# Fitting a nanobody to the ATP-cone domain of NrdR

A protein surface that places acidic side chains beside greasy ones poses a chemical problem: a binder must cover the hydrophobic patch without stranding the nearby charges away from water. The helical site considered here lies on the ATP-cone domain of the transcriptional repressor NrdR from Lactobacillus delbrueckii subsp. bulgaricus.

Target sequence: LLVIKNDGTREAFSREKILNGVAAACQKRPVTSEQLNKLVDNVENRIRAKGVSEIYSKEIGELVMDQLADIDDVAYIRFASIYRQFTDMSS

Starting nanobody: QVQLQESGGGLVQAGESLRLSCAASGGTSSARLLGWFRQAPGKEREFVASINNRSGRTYAMDFVKGRFTISRDNSKNTLYLQMNSLKPEDTAVYYCAAFQIISTPGTFRVTIYWGQGTQVTVSS

Here is the predicted structure of the unmutated complex.
């Protein structure tokens, strides 16, 4: 499974990279390591269910944010700020 | 195109209350999170409170918890912030925001719509 980055390059899927990014968004938030690992497991499972050999990094971000919205609003906002530089139509 | 317009700000004395309103046009039904932020002079914009547009669950930061209540009226397409027991440190420009995720095949985009802001000034 390969991840297509924003610059068009490809890298191998890394669970650790996703977990680290989500953990950073949840810093000092009441989100347990169990919740973080479950979130990443759910993201991996949804990716595997697609049956594809490649996925855009943006789609991974969507899957993460969909789960964060039901876990912690501050973590959701922080993670959204990472993706804002690609999608902010007003700035 | 979502457009947000705040109102209800003003000058009040410490301990008083204000209710801020945010009128939305262009529909916020696709936004996952609606919220209030504030920015004091010389400081970064900070998150205050939010409502999950899907579940209706609300959240408020500890520095306003118990004093500020976020709510919405879907029939009027309006988001509210009830601000009680105001303190001088609550003085700021208050912004409403809508966090919209646009997801289509091959496309993922996070858009944050901001209002123009309304000034709240709390004098001691």
């Amino acid at each position: 499974l390969l991840v297509i980055k924003n610059d068009g390059t490809r890298e191998a899927f890394s669970r650790e990279k996703i977990l680290n990014g989500v953990a950073a968004a949840c810093q000092k938030r009441p989100v347990t390591s169990e919740q973080l690992n479950k979130l990443v497991d759910n993201v991996e499972n949804r990716i595997r269910a697609k049956g594809v050999s490649e996925i855009y990094s943006k789609e991974i971000g969507e899957l993460v944010m969909d789960q964060l919205a039901d876990i912690d609003d501050v973590a959701y906002i922080r993670f959204a700020s990472i993706y804002r530089q690609f999608t902010d139509m007003s700035s | 195109q979502v457009q947000l317009q705040e109102s209800g700000g003003g000058l009040v004395q410490a301990g008083e209350s204000l209710r801020l309103s945010c009128a939305a046009s262009g529909g916020t039904s696709s936004a996952r999170l609606l919220g209030w932020f504030r920015q004091a002079p010389g400081k970064e914009r900070e998150f205050v409170a939010s409502i999950n547009n899907r579940s209706g669950r609300t959240y408020a930061m500890d520095f306003v918890k118990g004093r500020f209540t976020i709510s919405r009226d879907n029939s009027k397409n309006t988001l509210y912030l009830q601000m009680n027991s105001l303190k001088p440190e609550d003085t700021a420009v208050y912004y409403c925001a809508a966090f919209q995720i646009i997801s289509t095949p091959g496309t993922f985009r996070v858009t944050i719509y901001w209002g123009q802001g309304t000034q709240v000034t709390v004098s001691s």

However plausible they look, all structures and binding effects here are computed, not measured. Each candidate modifies the working design, the best so far. Numbering runs sequentially along each chain, following no antibody scheme.

## L33W and F108W

The binder's L33, in CDR1, rests against target D73, Y76 and I77, while F108, in CDR3, covers target K58, G61, E62 and Y83. With tryptophan at both positions, would the complex be more or less stable?

Far less stable, by prediction. No reliable binding arrangement emerges. The larger rings may crowd the interface, but neither can be blamed alone.

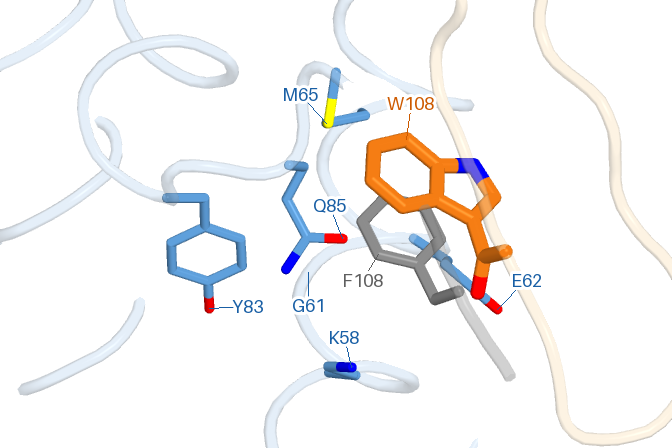
F108W beside target K58, G61, E62 and Y83, with the old side chain gray, the new one orange and target residues blue. Only one of the repeated predictions is pictured each time, with dashes for its possible hydrogen bonds; the text goes by what most predictions agree on, which may be fewer bonds.

## R32K and L33V

In CDR1, R32 forms salt bridges with target D66 and D70, and L33 touches target D73, Y76 and I77. What do lysine at 32 and valine at 33 do to the strength of the complex?

They are predicted to weaken it, leaving the nanobody's placement uncertain. Charge and hydrophobic character are preserved, so reach or shape may matter.

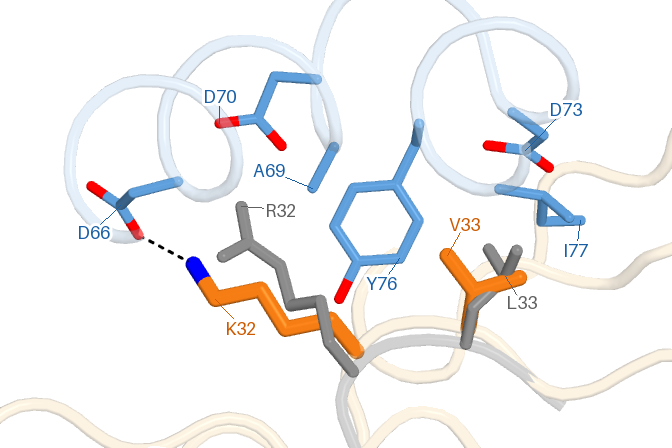
R32K and L33V with target D66, D70, Y76 and I77.

## S50P and F99R

S50 in CDR2 hydrogen-bonds to target D73, and F99 in CDR3 lies against target Y76, I77 and A80. Judge the candidate with proline at 50 and arginine at 99: does binding drop?

Yes, predicted binding drops, with no dependable structure to inspect. Losing a hydroxyl and bringing charge to a hydrophobic patch could both contribute.

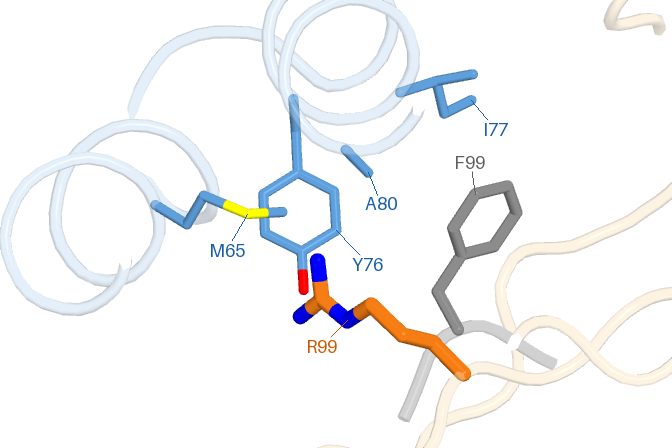
F99R laid onto the earlier design's pose, with target Y76, I77 and A80.

## F99R and I101V

In CDR3, both F99 and I101 lean on target Y76. Is there any binding benefit from arginine at 99 together with valine at 101?

None: the pair is a predicted liability, and its contacts cannot be assigned. Suspicion falls on the recurring arginine, though it is never tested alone.

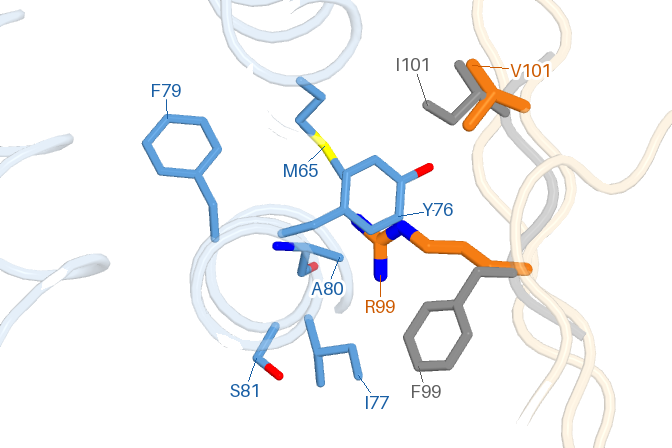
F99R and I101V laid onto the earlier design's pose, with target M65, Y76, I77 and A80.

## S50Y and F108E

The binder's S50 bonds to target D73, and its F108 spreads over target K58, G61, E62 and Y83. Suppose you need a binder at least as good as the working design. Does S50Y with F108E clear that bar?

No, it is predicted to fall short, and its position is unresolved. Tyrosine may be too bulky, and glutamate may repel target E62.

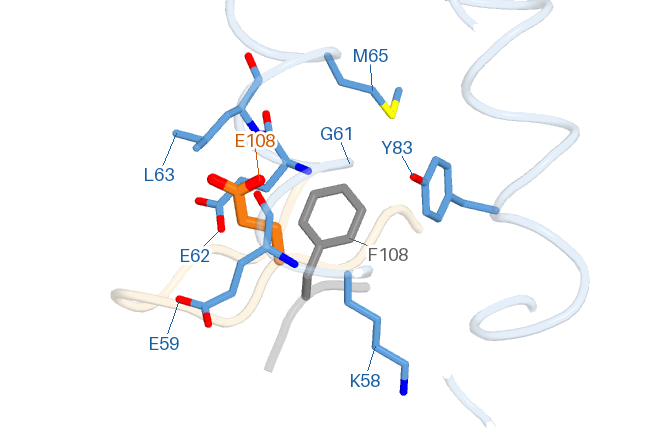
F108E laid onto the earlier design's pose, with target K58, G61, E62 and Y83.

## I101H

The working design is still the starting nanobody, whose I101 touches target Y76. Would a histidine there bind the target better or worse?

Better, by prediction, and I101H is carried forward. H101 still rests on target Y76 and adds hydrogen bonds to it and to target D66, so a polar ring seems to suit this border between aromatic and acidic surface. The nanobody shifts, gaining a bond from its G106 backbone to target K50 but losing contacts that include its R54 salt bridge to target D66.

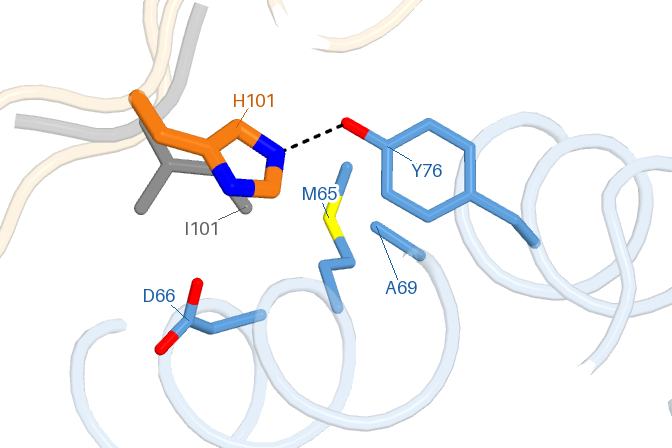
I101H with target D66 and Y76, the old binder laid onto the new pose.

## L33T and F99L

The binder's L33 now meets target D73 and Y76, and its F99 meets target Y76, I77 and F86. If threonine went in at 33 and leucine at 99, would the complex be more or less stable?

Much less stable in the prediction, with no trustworthy geometry. Both side chains shrink, plausibly leaving the patch around target Y76 poorly covered.

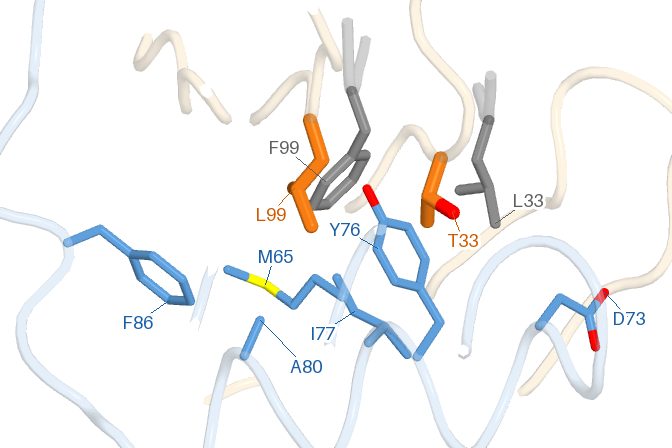
L33T and F99L with target D73, Y76, I77 and F86.

## R32N

The binder's R32 pairs with target D66 and D70 and touches target A69. What does asparagine here do to the strength of the complex?

It weakens the modelled complex. N32 settles against target Y76 as the nanobody shifts, and the salt bridges vanish. This isolated change suggests that the acids favor a long, positive side chain.

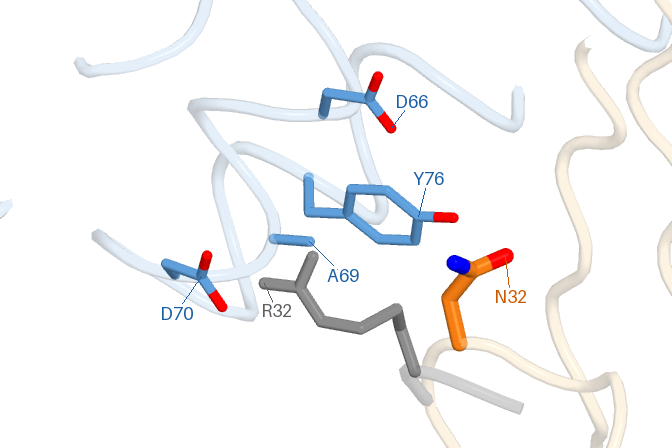
R32N with target D66, A69, D70 and Y76.

## S30G and R109Y

S30 in CDR1 has no lasting contact with the target, while R109 in CDR3 sits near target K58. Judge the candidate with glycine at 30 and tyrosine at 109: does binding drop?

No, predicted binding climbs, and both changes are kept. G30 makes no steady contact, and Y109 only grazes target Y83. The nanobody shifts, and its N52 gains a hydrogen bond to target D70. Relief of repulsion between positive charges is a likely reason, though the glycine could contribute.

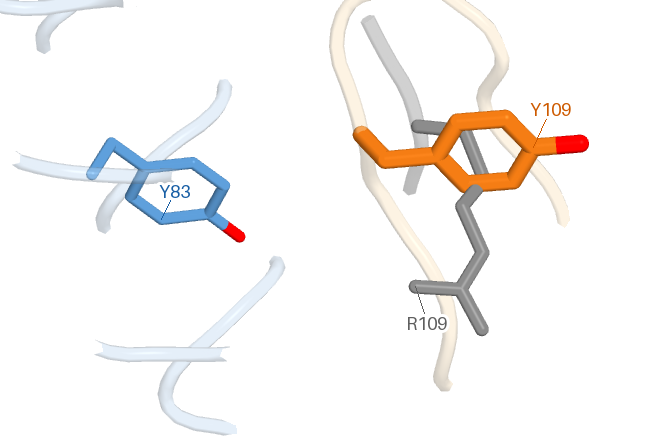
R109Y with target Y83, the old binder laid onto the new pose.

## N52K and R57Y

In CDR2, N52 and R57 both hydrogen-bond to the backbone of target A69. N52 also bonds to target D70, and R57 pairs with target D73. Does lysine at 52 with tyrosine at 57 bring any binding benefit?

None: this is a large predicted liability. K52 takes over the salt bridge to target D73, while Y57 finds no steady partner. That bridge apparently cannot make up for the lost hydrogen bonds.

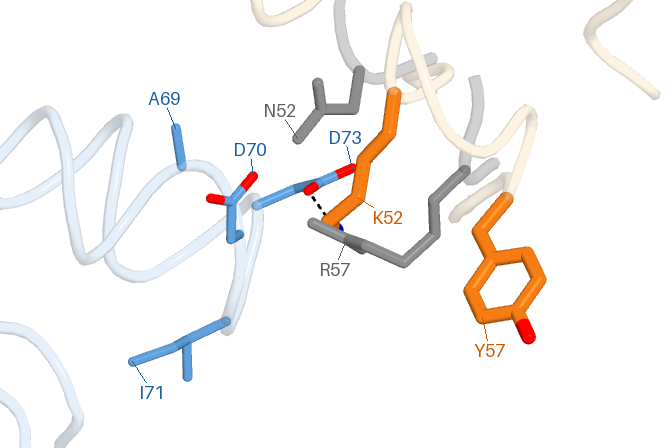
N52K and R57Y with target A69, D70 and D73.

## H101Y and I112E

In CDR3, H101 touches target M65 and bonds to target Y76, while I112 brushes target R84. Does the candidate with H101Y and I112E at least match the working design?

No, it falls far short in the prediction. Tyrosine may be too large for the histidine's niche, but without a credible arrangement the cause stays open.

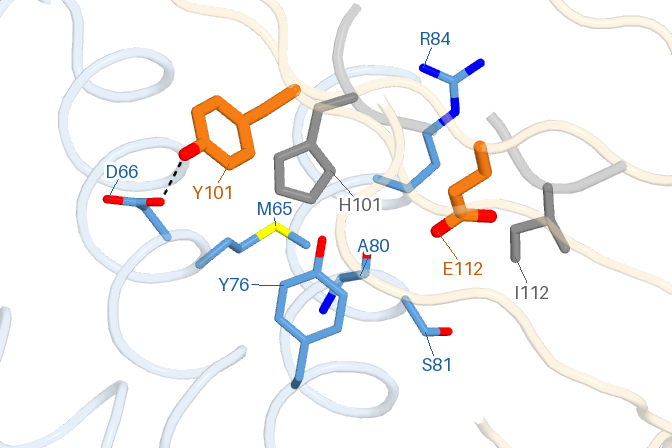
H101Y and I112E with target M65, D66, Y76 and R84.

## F99W and I112S

The binder's F99 presses on target Y76 and I77, and its I112 just reaches target R84. Would tryptophan at 99 with serine at 112 bind better or worse?

Far worse, as computed. S112 gains a hydrogen bond to target R84, but W99 loses target Y76 and keeps only I77. The larger ring may fit the patch poorly, although the serine could share the blame.

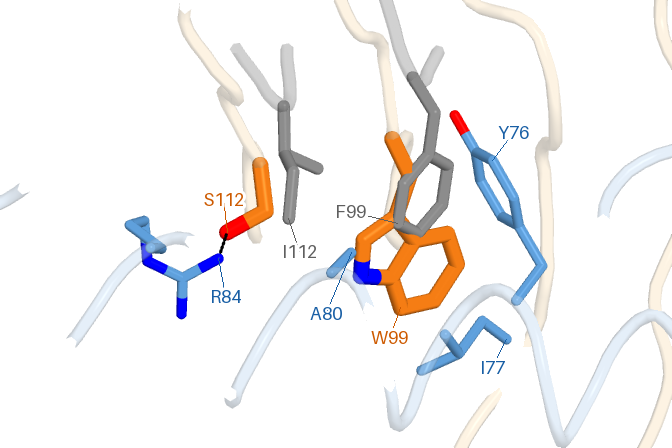
F99W and I112S with target Y76, I77 and R84.

## T28L and G106T

T28 in CDR1 makes no persistent target contact, and G106 in CDR3 skims target Y56 and K58. With leucine at 28 and threonine at 106, would the complex be more or less stable?

More stable, by prediction, so both join the working design. L28 has no regular partner, and T106 only brushes target K58. The contacts do not explain the gain.

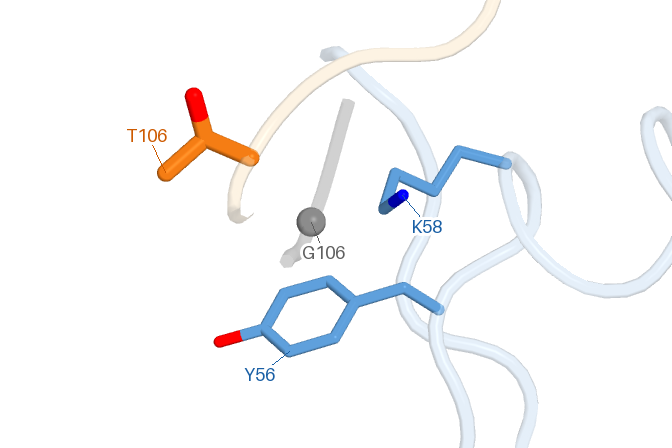
G106T with target Y56 and K58.

## F99I and T106S

The binder's F99 spans target Y76, I77 and A80, while its T106 lightly touches target K58. What do isoleucine at 99 and serine at 106 do to the strength of the complex?

They are expected to weaken it greatly. S106 still grazes target K58, but I99 reaches only target Y76, and the binder's R32 loses its bridge to target D70. Thinner hydrophobic coverage is a plausible cause.

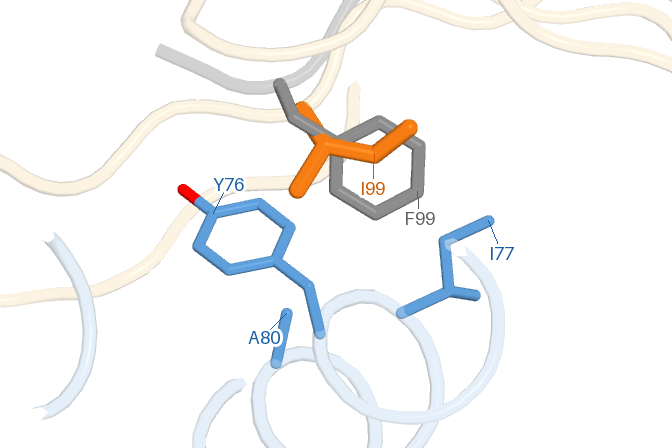
F99I with target Y76, I77 and A80.

## N52H and F99I

The binder's N52 bonds to target A69 and D70, and its F99 covers target Y76, I77 and A80. Judge histidine at 52 with isoleucine at 99: does binding drop?

Yes, predicted binding drops steeply. H52 bonds to target D73 instead, and I99 misses target A80. The nanobody shifts, and its R32 and R54 lose their bridges to target D66. New hydrogen bonds to that acid from binder H101 and S103 seem insufficient compensation.

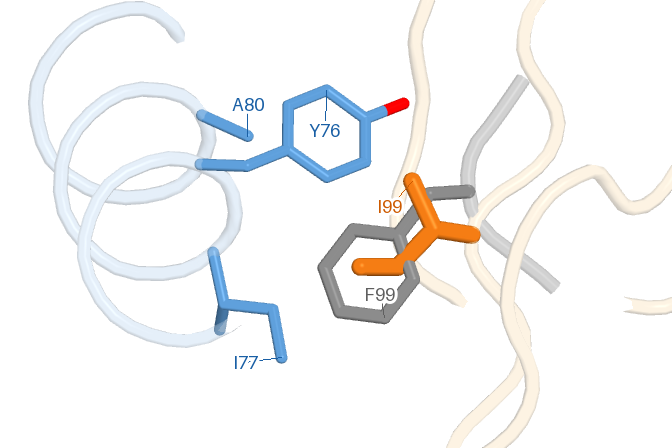
F99I beside target Y76, I77 and A80.

## F108Y

The binder's F108 lies across target K58, G61, E62 and M65. Is there any binding benefit from tyrosine here?

No, it carries a predicted cost. Y108 touches the same residues, so the contacts offer no explanation. Perhaps the added hydroxyl sheds water without finding a partner.

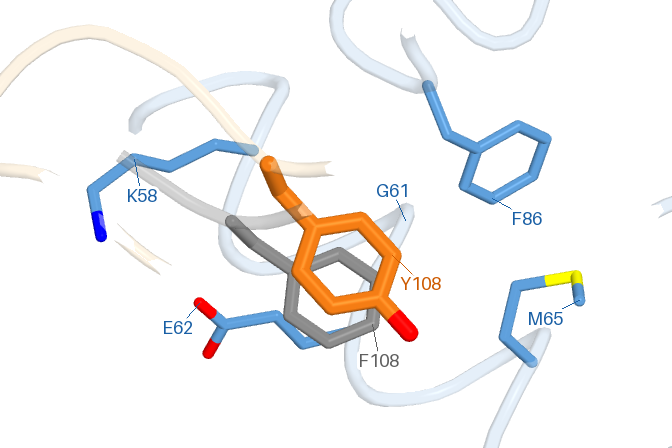
F108Y with target K58, G61, E62 and M65.

## L33A and R54Y

The binder's L33 sits on target Y76 and I77, and R54 in CDR2 bridges to target D66 and D70. If the working design sets the bar, does L33A with R54Y clear it?

No, it is predicted to miss by a wide margin, and no clear binding mode appears. Lost hydrophobic bulk and lost positive charge may both matter.

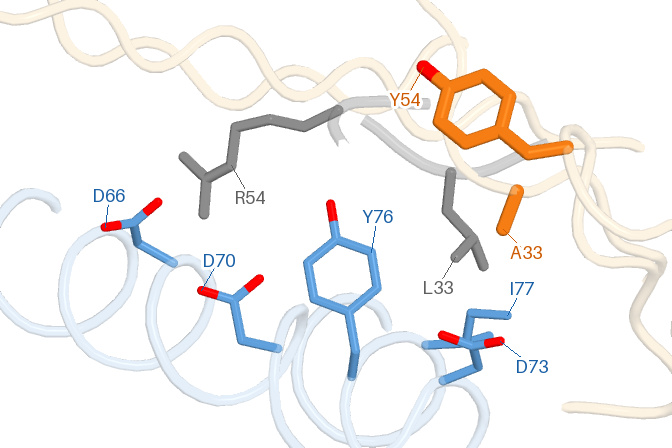
L33A and R54Y with target D66, D70, Y76 and I77.

## F108W

The binder's F108 covers target G61, flanked by target K58, E62 and M65. Would tryptophan at 108, on its own, bind better or worse than the working design?

Far worse, by prediction. W108 meets target E59, E62 and L63, leaving the spot over G61. Glycine has no side chain, and the shallow seat it creates seems to suit phenylalanine better than either larger aromatic.

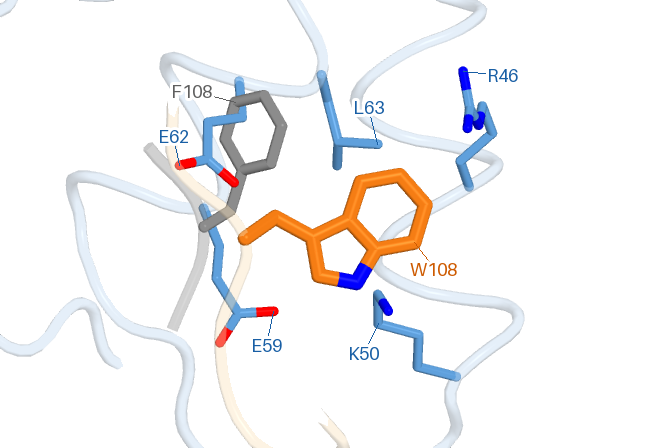
F108W with target E59, E62 and L63, the old binder laid onto the new pose.

## The design with T28L, S30G, I101H, G106T and R109Y

The best design overall carries these five changes. It is predicted to bind far better than the start, with a confidently modelled interface.

Final sequence: QVQLQESGGGLVQAGESLRLSCAASGGLSGARLLGWFRQAPGKEREFVASINNRSGRTYAMDFVKGRFTISRDNSKNTLYLQMNSLKPEDTAVYYCAAFQHISTPTTFYVTIYWGQGTQVTVSS

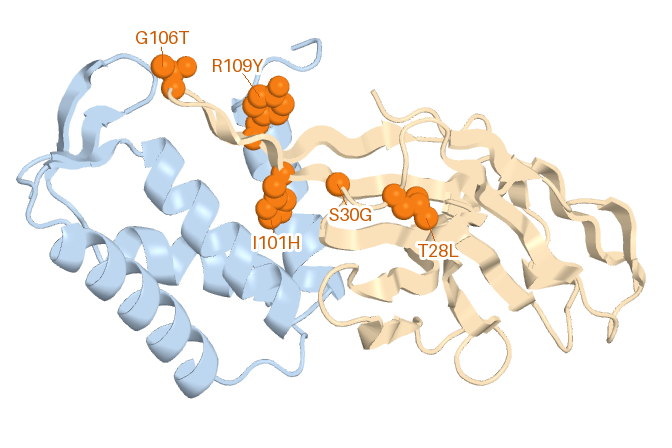
The whole final complex, target pale blue and binder pale orange, with side chains that differ from the start as orange spheres.

## What this target asks of a binder

The predictions favor a hydrophobic center, with binder L33, F37, F47 and F99 covering the patch formed by target V74, Y76, I77 and A80. Every candidate altering L33 or F99 fares worse, though always alongside another change.

Around that center, they favor positive charges and hydrogen-bond donors: binder R32, R54 and R57, with S50 and N52, facing target D66, D70 and D73. Single changes support arginine over asparagine at 32, histidine over isoleucine at 101, and phenylalanine over tyrosine or tryptophan at 108. The predicted gains at binder positions 28, 30, 106 and 109 are known only in pairs.

They argue against resizing or charging the hydrophobic center, removing the partners of the target's acids, enlarging the ring over target G61 and, more tentatively, placing a positive side chain beside target K58.